Interviewer: How does a small protein grip a surface where exposed strand backbone and aromatic rings lie among arginines? That is the problem at this site on an SCP2 domain-containing protein from Microbacterium.

The target sequence is: MTRDRKFEWGGLSAGREDFVTAAEALTALEELVAEYADLSPETGLSDGEAFVRLSAGQRWAIVSTPGTRWFSVRVDSGHRARLDDATSTRAEAAMLLRTYVAVGAAFVRGEAVSDGDRLTVTAAGRRVSLVRPIADRLHGWVRGGR

The starting minibinder, of 71 residues, is: DEVARLYALELLGDAERFFKERKIPVERLEDHVQDVFFEELSPGVYMTTMFVKHRGDYYRFTLWVDENANQ

The predicted pose of the binder on its target:
């Protein structure tokens, strides 16, 4: 049995020139949503993060970012993906934002493939796996195990 | 389900140690956890990932366990 660990810290690089602020991300999302007019797009800022909500019928997806290299997509079934890349440039961050919005759109359009507990979405030439997180159960485990 | 609990709690302990070693004050680290993902990559090989937001900073902690490895 072996263990391997990787710990990454986004705040350590506060002086870096690769930042996309939440306001810049929101502007990018507002421009991008024209491509998704059929999915009733809604954009905004919430708790320091830019977001877009896409929906069609009972399906919805929310893509969000604080404007750095941290991105998430979450969907109505409770599945989520989180992408972080400590090495992203501004151009790479912009492409990742477009990729994650495309993932959300593909889900809303019914293009996700179910494989057990995983949803797989291919969009913008990228395959993304969405899984249900277990964070909600963590508190019970901590209290029950103390 | 039991495997997920085991490695999620191990990773939480690792994260607590990470903050302590760097003298970053955190009370009840579990309250700052945004997401925990658990995945069996192949039989007996597990990946647990924990995302923390604390004082405006974002952290990712990842634990890989290969129960089949000879070391």
């Amino acid at each position: 049995m072996t263990r391997d660990r990787k710990f990454e810290w986004g705040g350590l690089s506060a002086g870096r020139e690769d930042f996309v602020t939440a306001a810049e991300a929101l502007t990018a999302l507002e421009e991008l949503v024209a491509e998704y007019a059929d999915l009733s797009p809604e954009t905004g800022l919430s708790d320091g993060e830019a977001f877009v909500r896409l929906s069609a019928g009972q399906r919805w997806a929310i893509v969000s970012t604080p404007g750095t290299r941290w991105f998430s997509v979450r969907v109505d079934s409770g599945h989520r993906a989180r992408l972080d890349d400590a090495t992203s440039t501004r151009a790479e961050a912009a492409m990742l934002l477009r990729t994650y919005v495309a993932v959300g759109a593909a889900f809303v359009r019914g293009e996700a493939v179910s494989d057990g507990d995983r949803l797989t979405v291919t969009a913008a030439g990228r395959r993304v796996s969405l899984v249900r997180p277990i964070a909600d159960r963590l508190h019970g485990w901590v209290r029950g195990g103390r | 389900d039991e495997v997920a609990r085991l490695y999620a709690l191990e990773l939480l302990g690792d994260a607590e140690r990470f903050f302590k070693e760097r003298k970053i004050p955190v009370e009840r680290l579990e309250d700052h956890v945004q997401d925990v993902f658990f995945e069996e990559l192949s039989p007996g090989v597990y990946m647990t990932t924990m995302f923390v937001k604390h004082r405006g900073d974002y952290y990712r902690f990842t634990l890989w366990v290969d129960e089949n490895a000879n070391q």

Designer: The binder meets that surface with a helix and three strands. Every structure and every effect on binding here is a computed prediction, with nothing measured.

Interviewer: What happens with Y58V and L63W, both in the binder's third strand?

Designer: Y58 pairs its backbone with target G10, hydrogen-bonds to E49 and rests against P66 and W70. Binder L63 lies against target R3 and R5. The variant scores below the starting design, which remains the current lead. No reliable bound arrangement emerges, so either losing the tyrosine or adding the bulky tryptophan could be responsible.

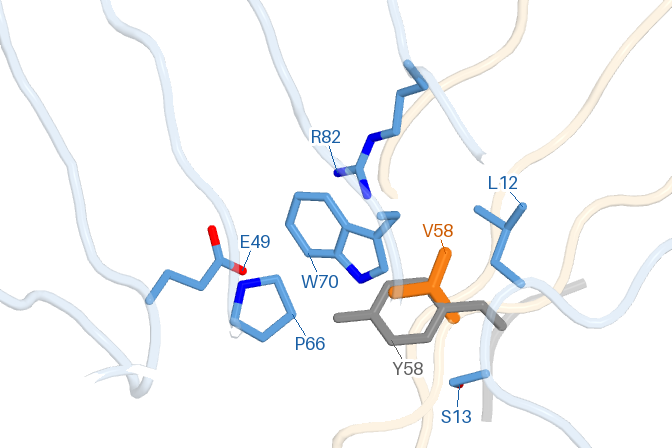
Y58V, with the old side chain in gray, the new in orange, and target residues including E49, P66 and W70 in blue. Each close-up shows one of several predicted models, with close polar atoms joined by dashes; the text goes by what most predictions agree on, which may be fewer bonds.

Interviewer: And L12G with F37L?

Designer: Binder L12, in the helix, grazes target L138 and V142, while F37, in the first strand, nestles among target R80, R82, V131 and P133. The pair is expected to reduce affinity sharply, and the binder's placement becomes uncertain. Glycine may loosen the helix, and leucine may cover less surface than the ring.

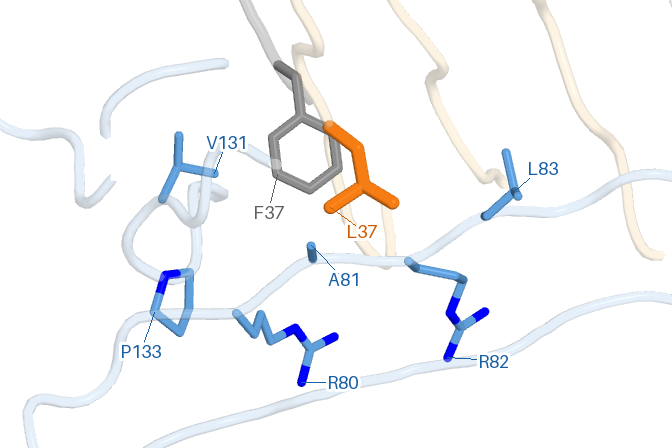
F37L among target R80, R82, V131 and P133.

Interviewer: What about V36D alone?

Designer: V36, in the first strand, makes a backbone hydrogen bond with target I134 and touches both I134 and A135. This variant is expected to be a much weaker binder. It has no dependable docked structure, plausibly because a carboxylate is costly to strip of water against nonpolar side chains.

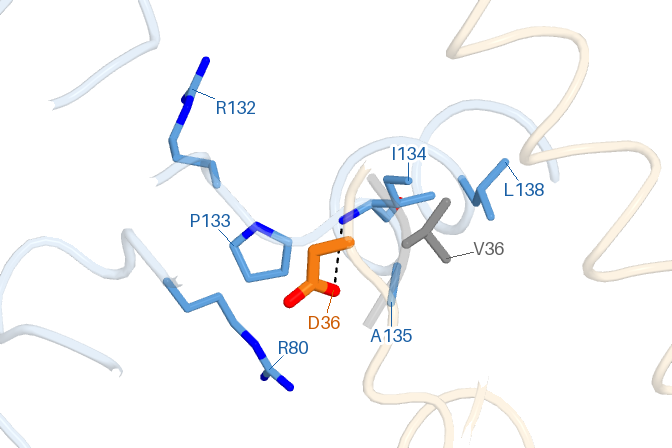
V36D beside target I134, A135 and L138.

Interviewer: How do E40M and V65L fare?

Designer: E40, in the first strand, has no lasting contact with the target, and V65, in the third, touches target M1. The variant scores below the current lead. M40 makes no steady contact either, L65 meets target R3 instead, and binder W64 and A69 lose contact with target R5 and T2, respectively. The strand's end may be disturbed, though neither change is isolated.

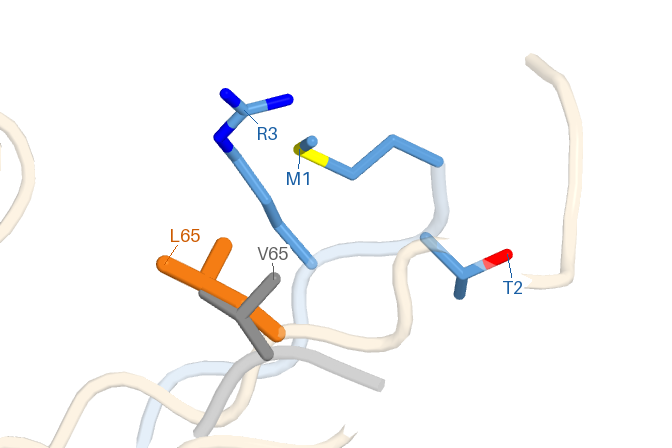
V65L near target M1, T2 and R3.

Interviewer: Suppose D35R is combined with L63F?

Designer: D35, in the first strand, forms salt bridges with target R80 and R82, and L63 leans on target R3 and R5. Together the changes are expected to reduce affinity greatly, leaving no trustworthy model of the complex. An arginine facing two arginines would turn attraction into repulsion, though the phenylalanine may contribute too.

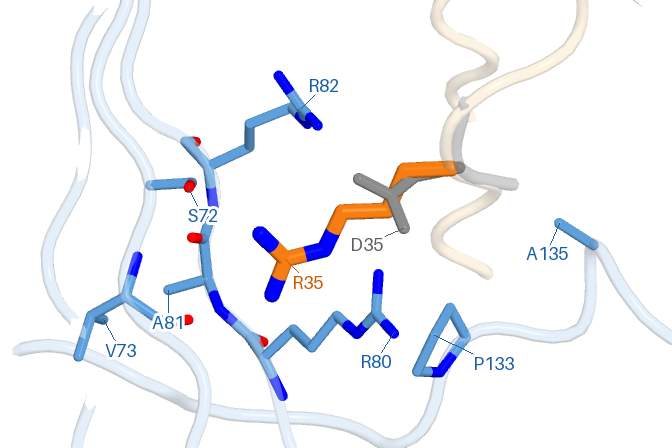
D35R laid onto the earlier design's pose, near target R80 and R82.

Interviewer: What do R5V and D14N do in the helix?

Designer: Binder R5 rests on target W141. D14 touches target F7 and forms a salt bridge with the target's own R5. The variant is expected to enhance affinity and becomes the current lead, carrying both changes forward.

V5 contacts target R137 and W141, while N14 keeps target F7 but gives up the bridge. The binder also shifts: its L9 and L11 reach target L138 and F7, respectively, its E10 loses a salt bridge with target R3, and its third strand pairs two residues further along the target. The gain may come from this reseating, and neither change can be credited alone.

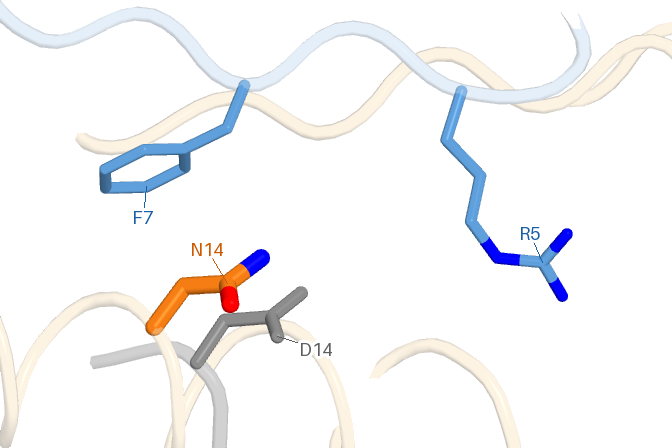
D14N beside target R5 and F7.

Interviewer: From there, what does L12I do?

Designer: Binder L12 now only brushes target V142. The variant scores about level with the current lead and is not kept. I12 touches target L138, while binder V5 loses target R137. Such small exchanges may cancel out.

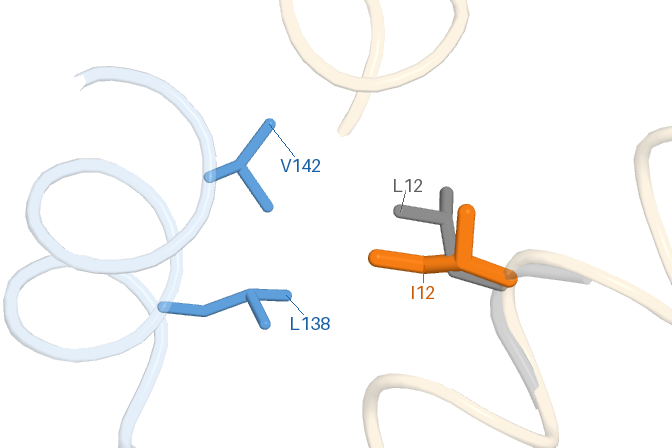
L12I near target L138 and V142.

Interviewer: And F18Y together with L63F?

Designer: F18, in the helix, sits against target W9 and L12, and L63 skims target R5 and K6. This variant scores far below the current lead. Y18 retains only W9, F63 contacts target R5 and F7, and binder Y58 loses its hydrogen bond to target E49. The added bulk may unsettle neighbouring contacts even as it makes new ones.

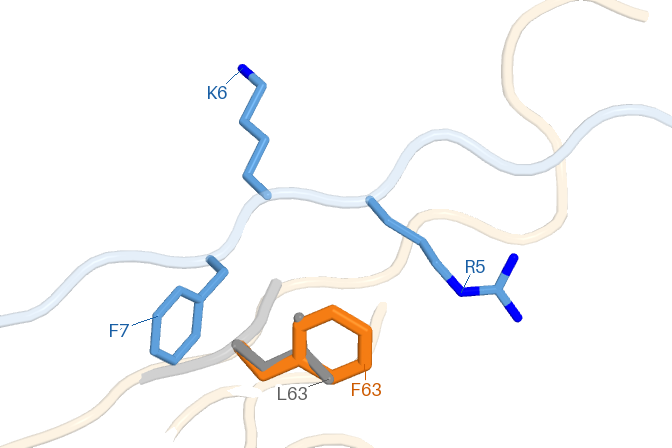
L63F beside target R5, K6 and F7.

Interviewer: What about A8H and R22K?

Designer: Both lie in the helix, A8 against target L138 and R22 against target W9. The result is expected to be a far weaker binder, with no clear position on the target. Histidine may crowd a space suited to alanine, or lysine may cover the tryptophan less well than arginine's flat end.

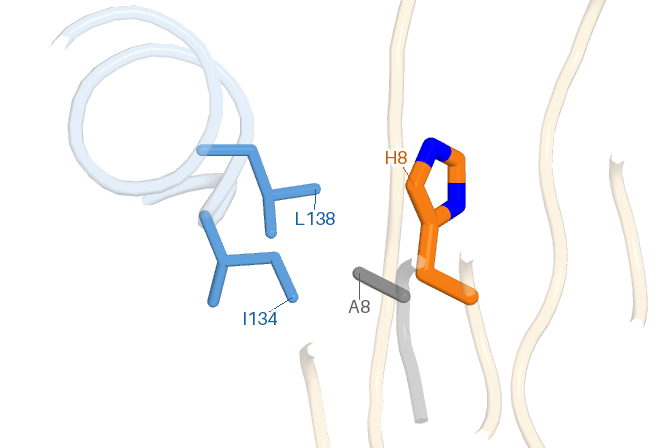
A8H near target I134 and L138.

Interviewer: How does A15R come out?

Designer: A15, also in the helix, makes only glancing contact with target F7. The change is expected to reduce affinity substantially. R15 merely skirts target F7 and W9. Binder L63 gains contact with F7, but binder F61 loses it. A long, charged side chain probably fits poorly beside this aromatic cluster.

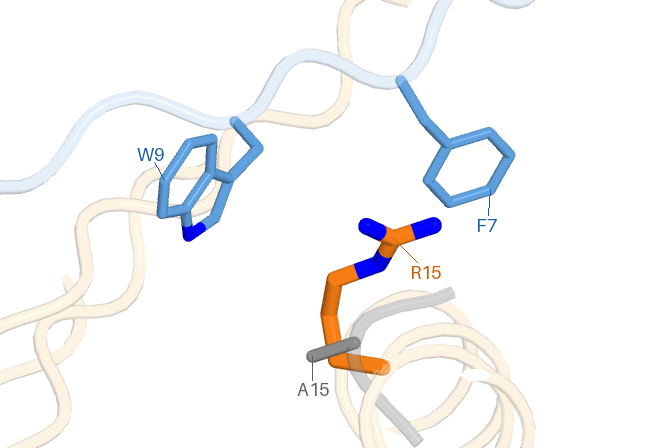
A15R beside target F7 and W9.

Interviewer: And T62P with D66E, in the third strand?

Designer: T62 and D66 make backbone hydrogen bonds with target E8 and D4, respectively. The variant scores far below the current lead, and no convincing complex appears. Proline is the likelier cause, since it lacks an amide hydrogen and distorts strands, but the changes are not separated.

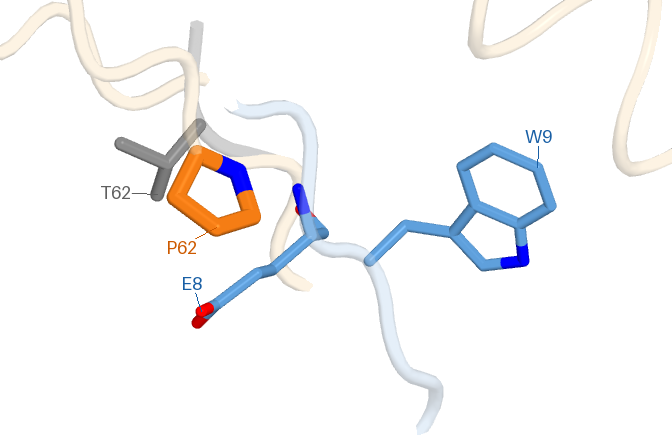
T62P next to target E8 and W9.

Interviewer: What follows from N14D and Q34L?

Designer: N14 touches target F7, while Q34, in the first strand, hardly reaches target R82 and A135. This is expected to be a stronger binder, and both changes pass into the current lead. D14 keeps F7 and restores the salt bridge to target R5, L34 lies along target R82, and binder E10 regains its bridge to target R3. Charge pairing and nonpolar contact may both help, so the earlier gain need not have come from asparagine.

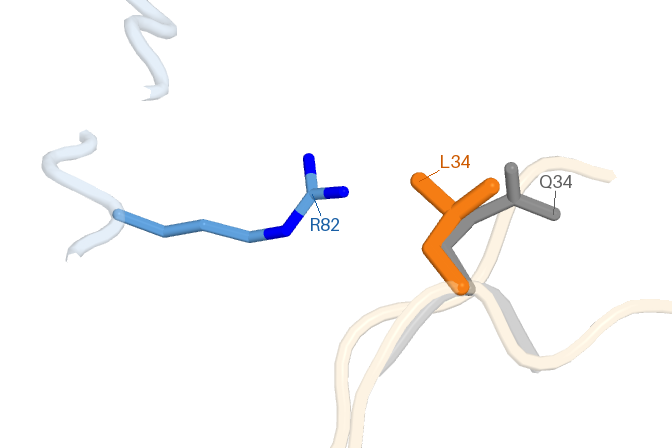
Q34L beside target R82.

Interviewer: What about K53E with F61Y?

Designer: K53, in the second strand, forms a salt bridge with target D47 and hydrogen-bonds to its backbone. F61, in the third, contacts target F7 and W9. The pair is expected to reduce affinity markedly. E53 has no steady partner, Y61 keeps only F7, and binder Y58 loses target E49 and P66. Both the reversed charge and a hydroxyl among the rings could be costly.

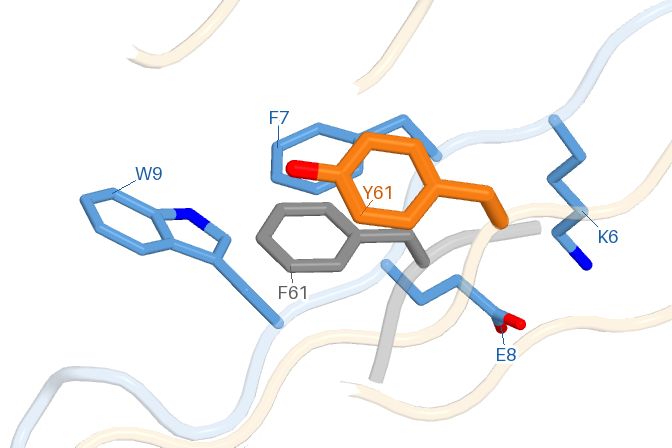
F61Y near target K6, F7, E8 and W9.

Interviewer: And L11F with E67D?

Designer: L11, in the helix, rests on target F7, and E67, in the tail, lightly touches target T2 and R3. The variant scores below the current lead. F11 still meets F7 and D67 stays peripheral. Binder R28 comes near target R143, a possible repulsion, but the contacts offer no firm explanation.

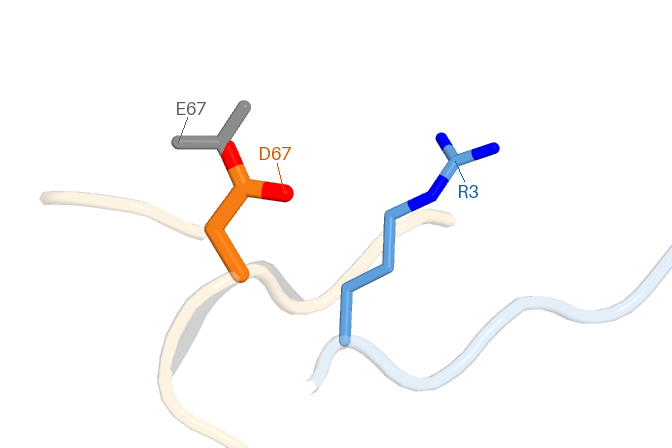
E67D near target R3.

Interviewer: What if L11F comes with V36A instead?

Designer: L11 again starts against target F7, and V36 against target I134 and A135. This combination scores far below the current lead. Both positions keep their partners, including the backbone bond to I134, but binder D35 loses target P133 and binder K53 loses its salt bridge to target D47. Since the previous variant shares L11F, the steeper fall suggests that alanine underfills valine's space.

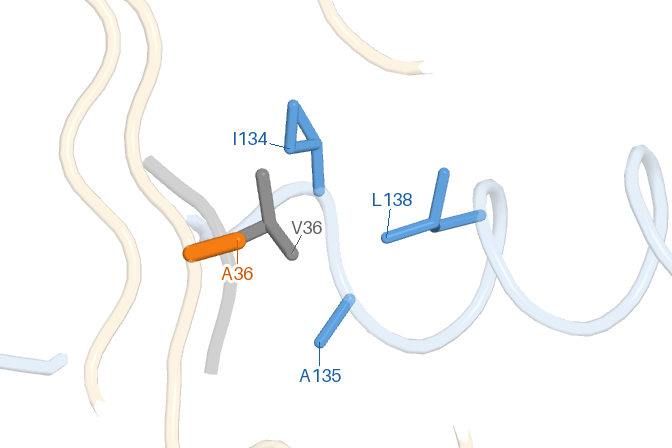
V36A beside target I134, A135 and L138.

Interviewer: How do R60I and F61Y do together?

Designer: R60 pairs its backbone with target G10, lies against W70 and forms a salt bridge with D84. Binder F61 spans target F7 and W9. The variant is expected to be a much weaker binder. I60 touches W70 and D84 without the bridge, Y61 loses W9, and the strand slips back to its starting pairing. Arginine may help fix the alignment, although F61Y could share the blame.

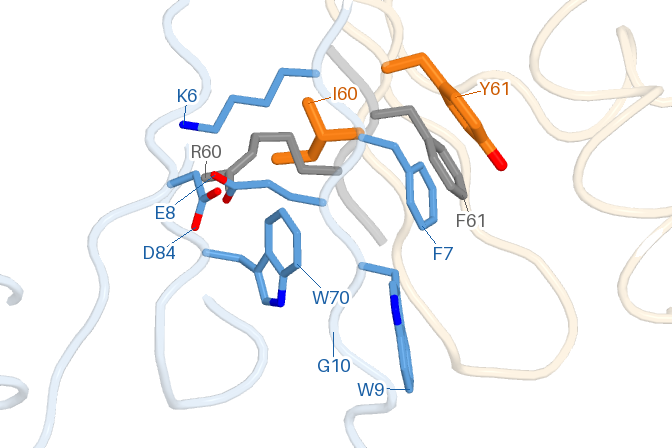
R60I and F61Y with target F7, E8, W9, G10, W70 and D84.

Interviewer: And L34F with A69G?

Designer: L34 contacts target R82, and A69, in the tail, contacts target D4. These changes are expected to reduce affinity considerably. F34 stays on R82, G69 just grazes target M1, and binder R60 loses its backbone bond to target G10, despite some new helix contacts. A larger ring or a looser tail may disturb the fit.

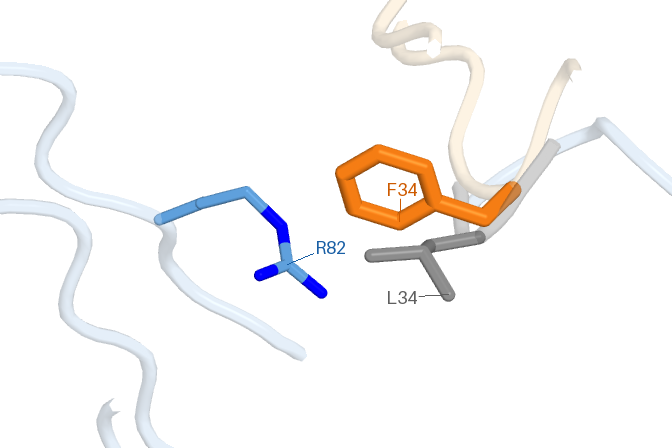
L34F beside target R82.

Interviewer: What comes of Y7D and F37Y?

Designer: Binder Y7, in the helix, brushes target R3, and F37 sits among target R80, R82, V131 and P133. The variant scores far below the current lead. D7 gains a salt bridge with R3, but Y37 loses R82, and binder R60 loses target W70. The hydroxyl may suit that niche poorly, or aspartate may destabilize the helix.

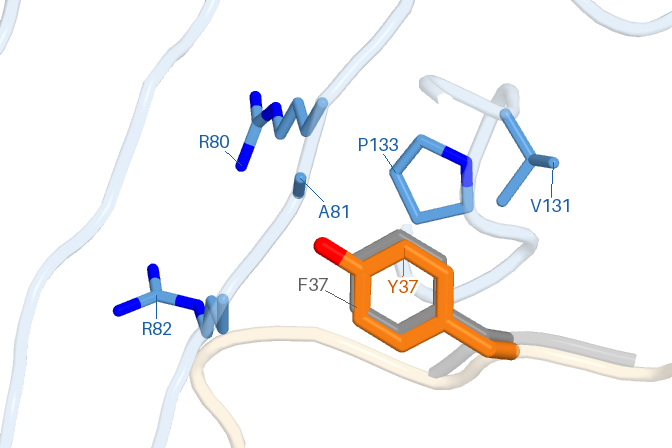
F37Y among target R80, R82, V131 and P133.

Interviewer: What does D1S do?

Designer: D1, at the binder's amino terminus, has only marginal contact with target R137 in the current lead. The change is expected to enhance affinity and is kept. S1 touches R137 just as lightly, so the contacts do not explain the gain.

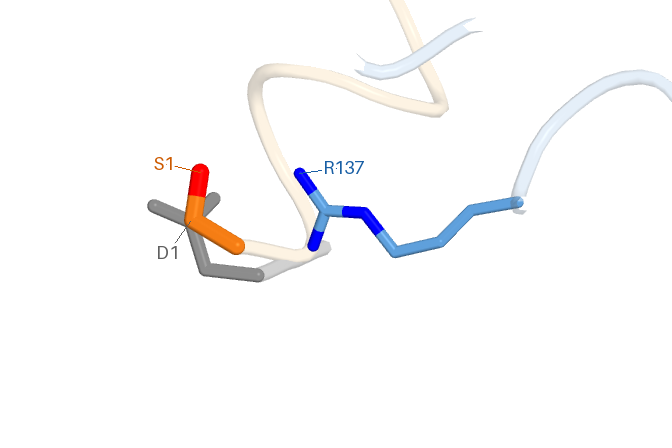
D1S near target R137.

Interviewer: Which design comes out best overall?

Designer: That one, which scores far above the start and has a confidently predicted interface. It carries D1S, R5V and Q34L, with position 14 back to aspartate.

Its sequence is: SEVAVLYALELLGDAERFFKERKIPVERLEDHVLDVFFEELSPGVYMTTMFVKHRGDYYRFTLWVDENANQ

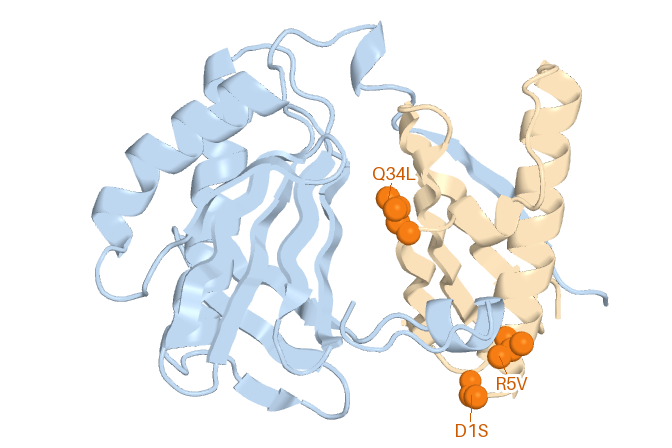
The whole final complex, with the target in pale blue, the binder in pale orange and side chains that differ from the start as orange spheres.

Interviewer: So what does this target want from a binder?

Designer: The predictions favor a strand whose backbone, at binder positions 60, 62, 64 and 66, pairs with target G10, E8, K6 and D4. Around it they favor complementary charges: binder E10 and D14 near target R3 and R5, binder D35 facing target R80 and R82, and binder K53 and R60 facing target D47 and D84.

They also favor nonpolar side chains of fitting size. In the first strand, that means leucine at 34 along target R82, valine at 36 against target I134 and A135, and phenylalanine at 37 by target V131 and P133. Binder L11, F18 and F61 cover target F7 and W9, while binder Y58 lies on target W70.

The clearest things to avoid are aspartate at binder position 36 and arginine at 15, each seen alone. Paired changes argue less directly against reversed charges, proline in the pairing strand, large rings at 63, and tyrosine in place of the phenylalanines at 18, 37 and 61.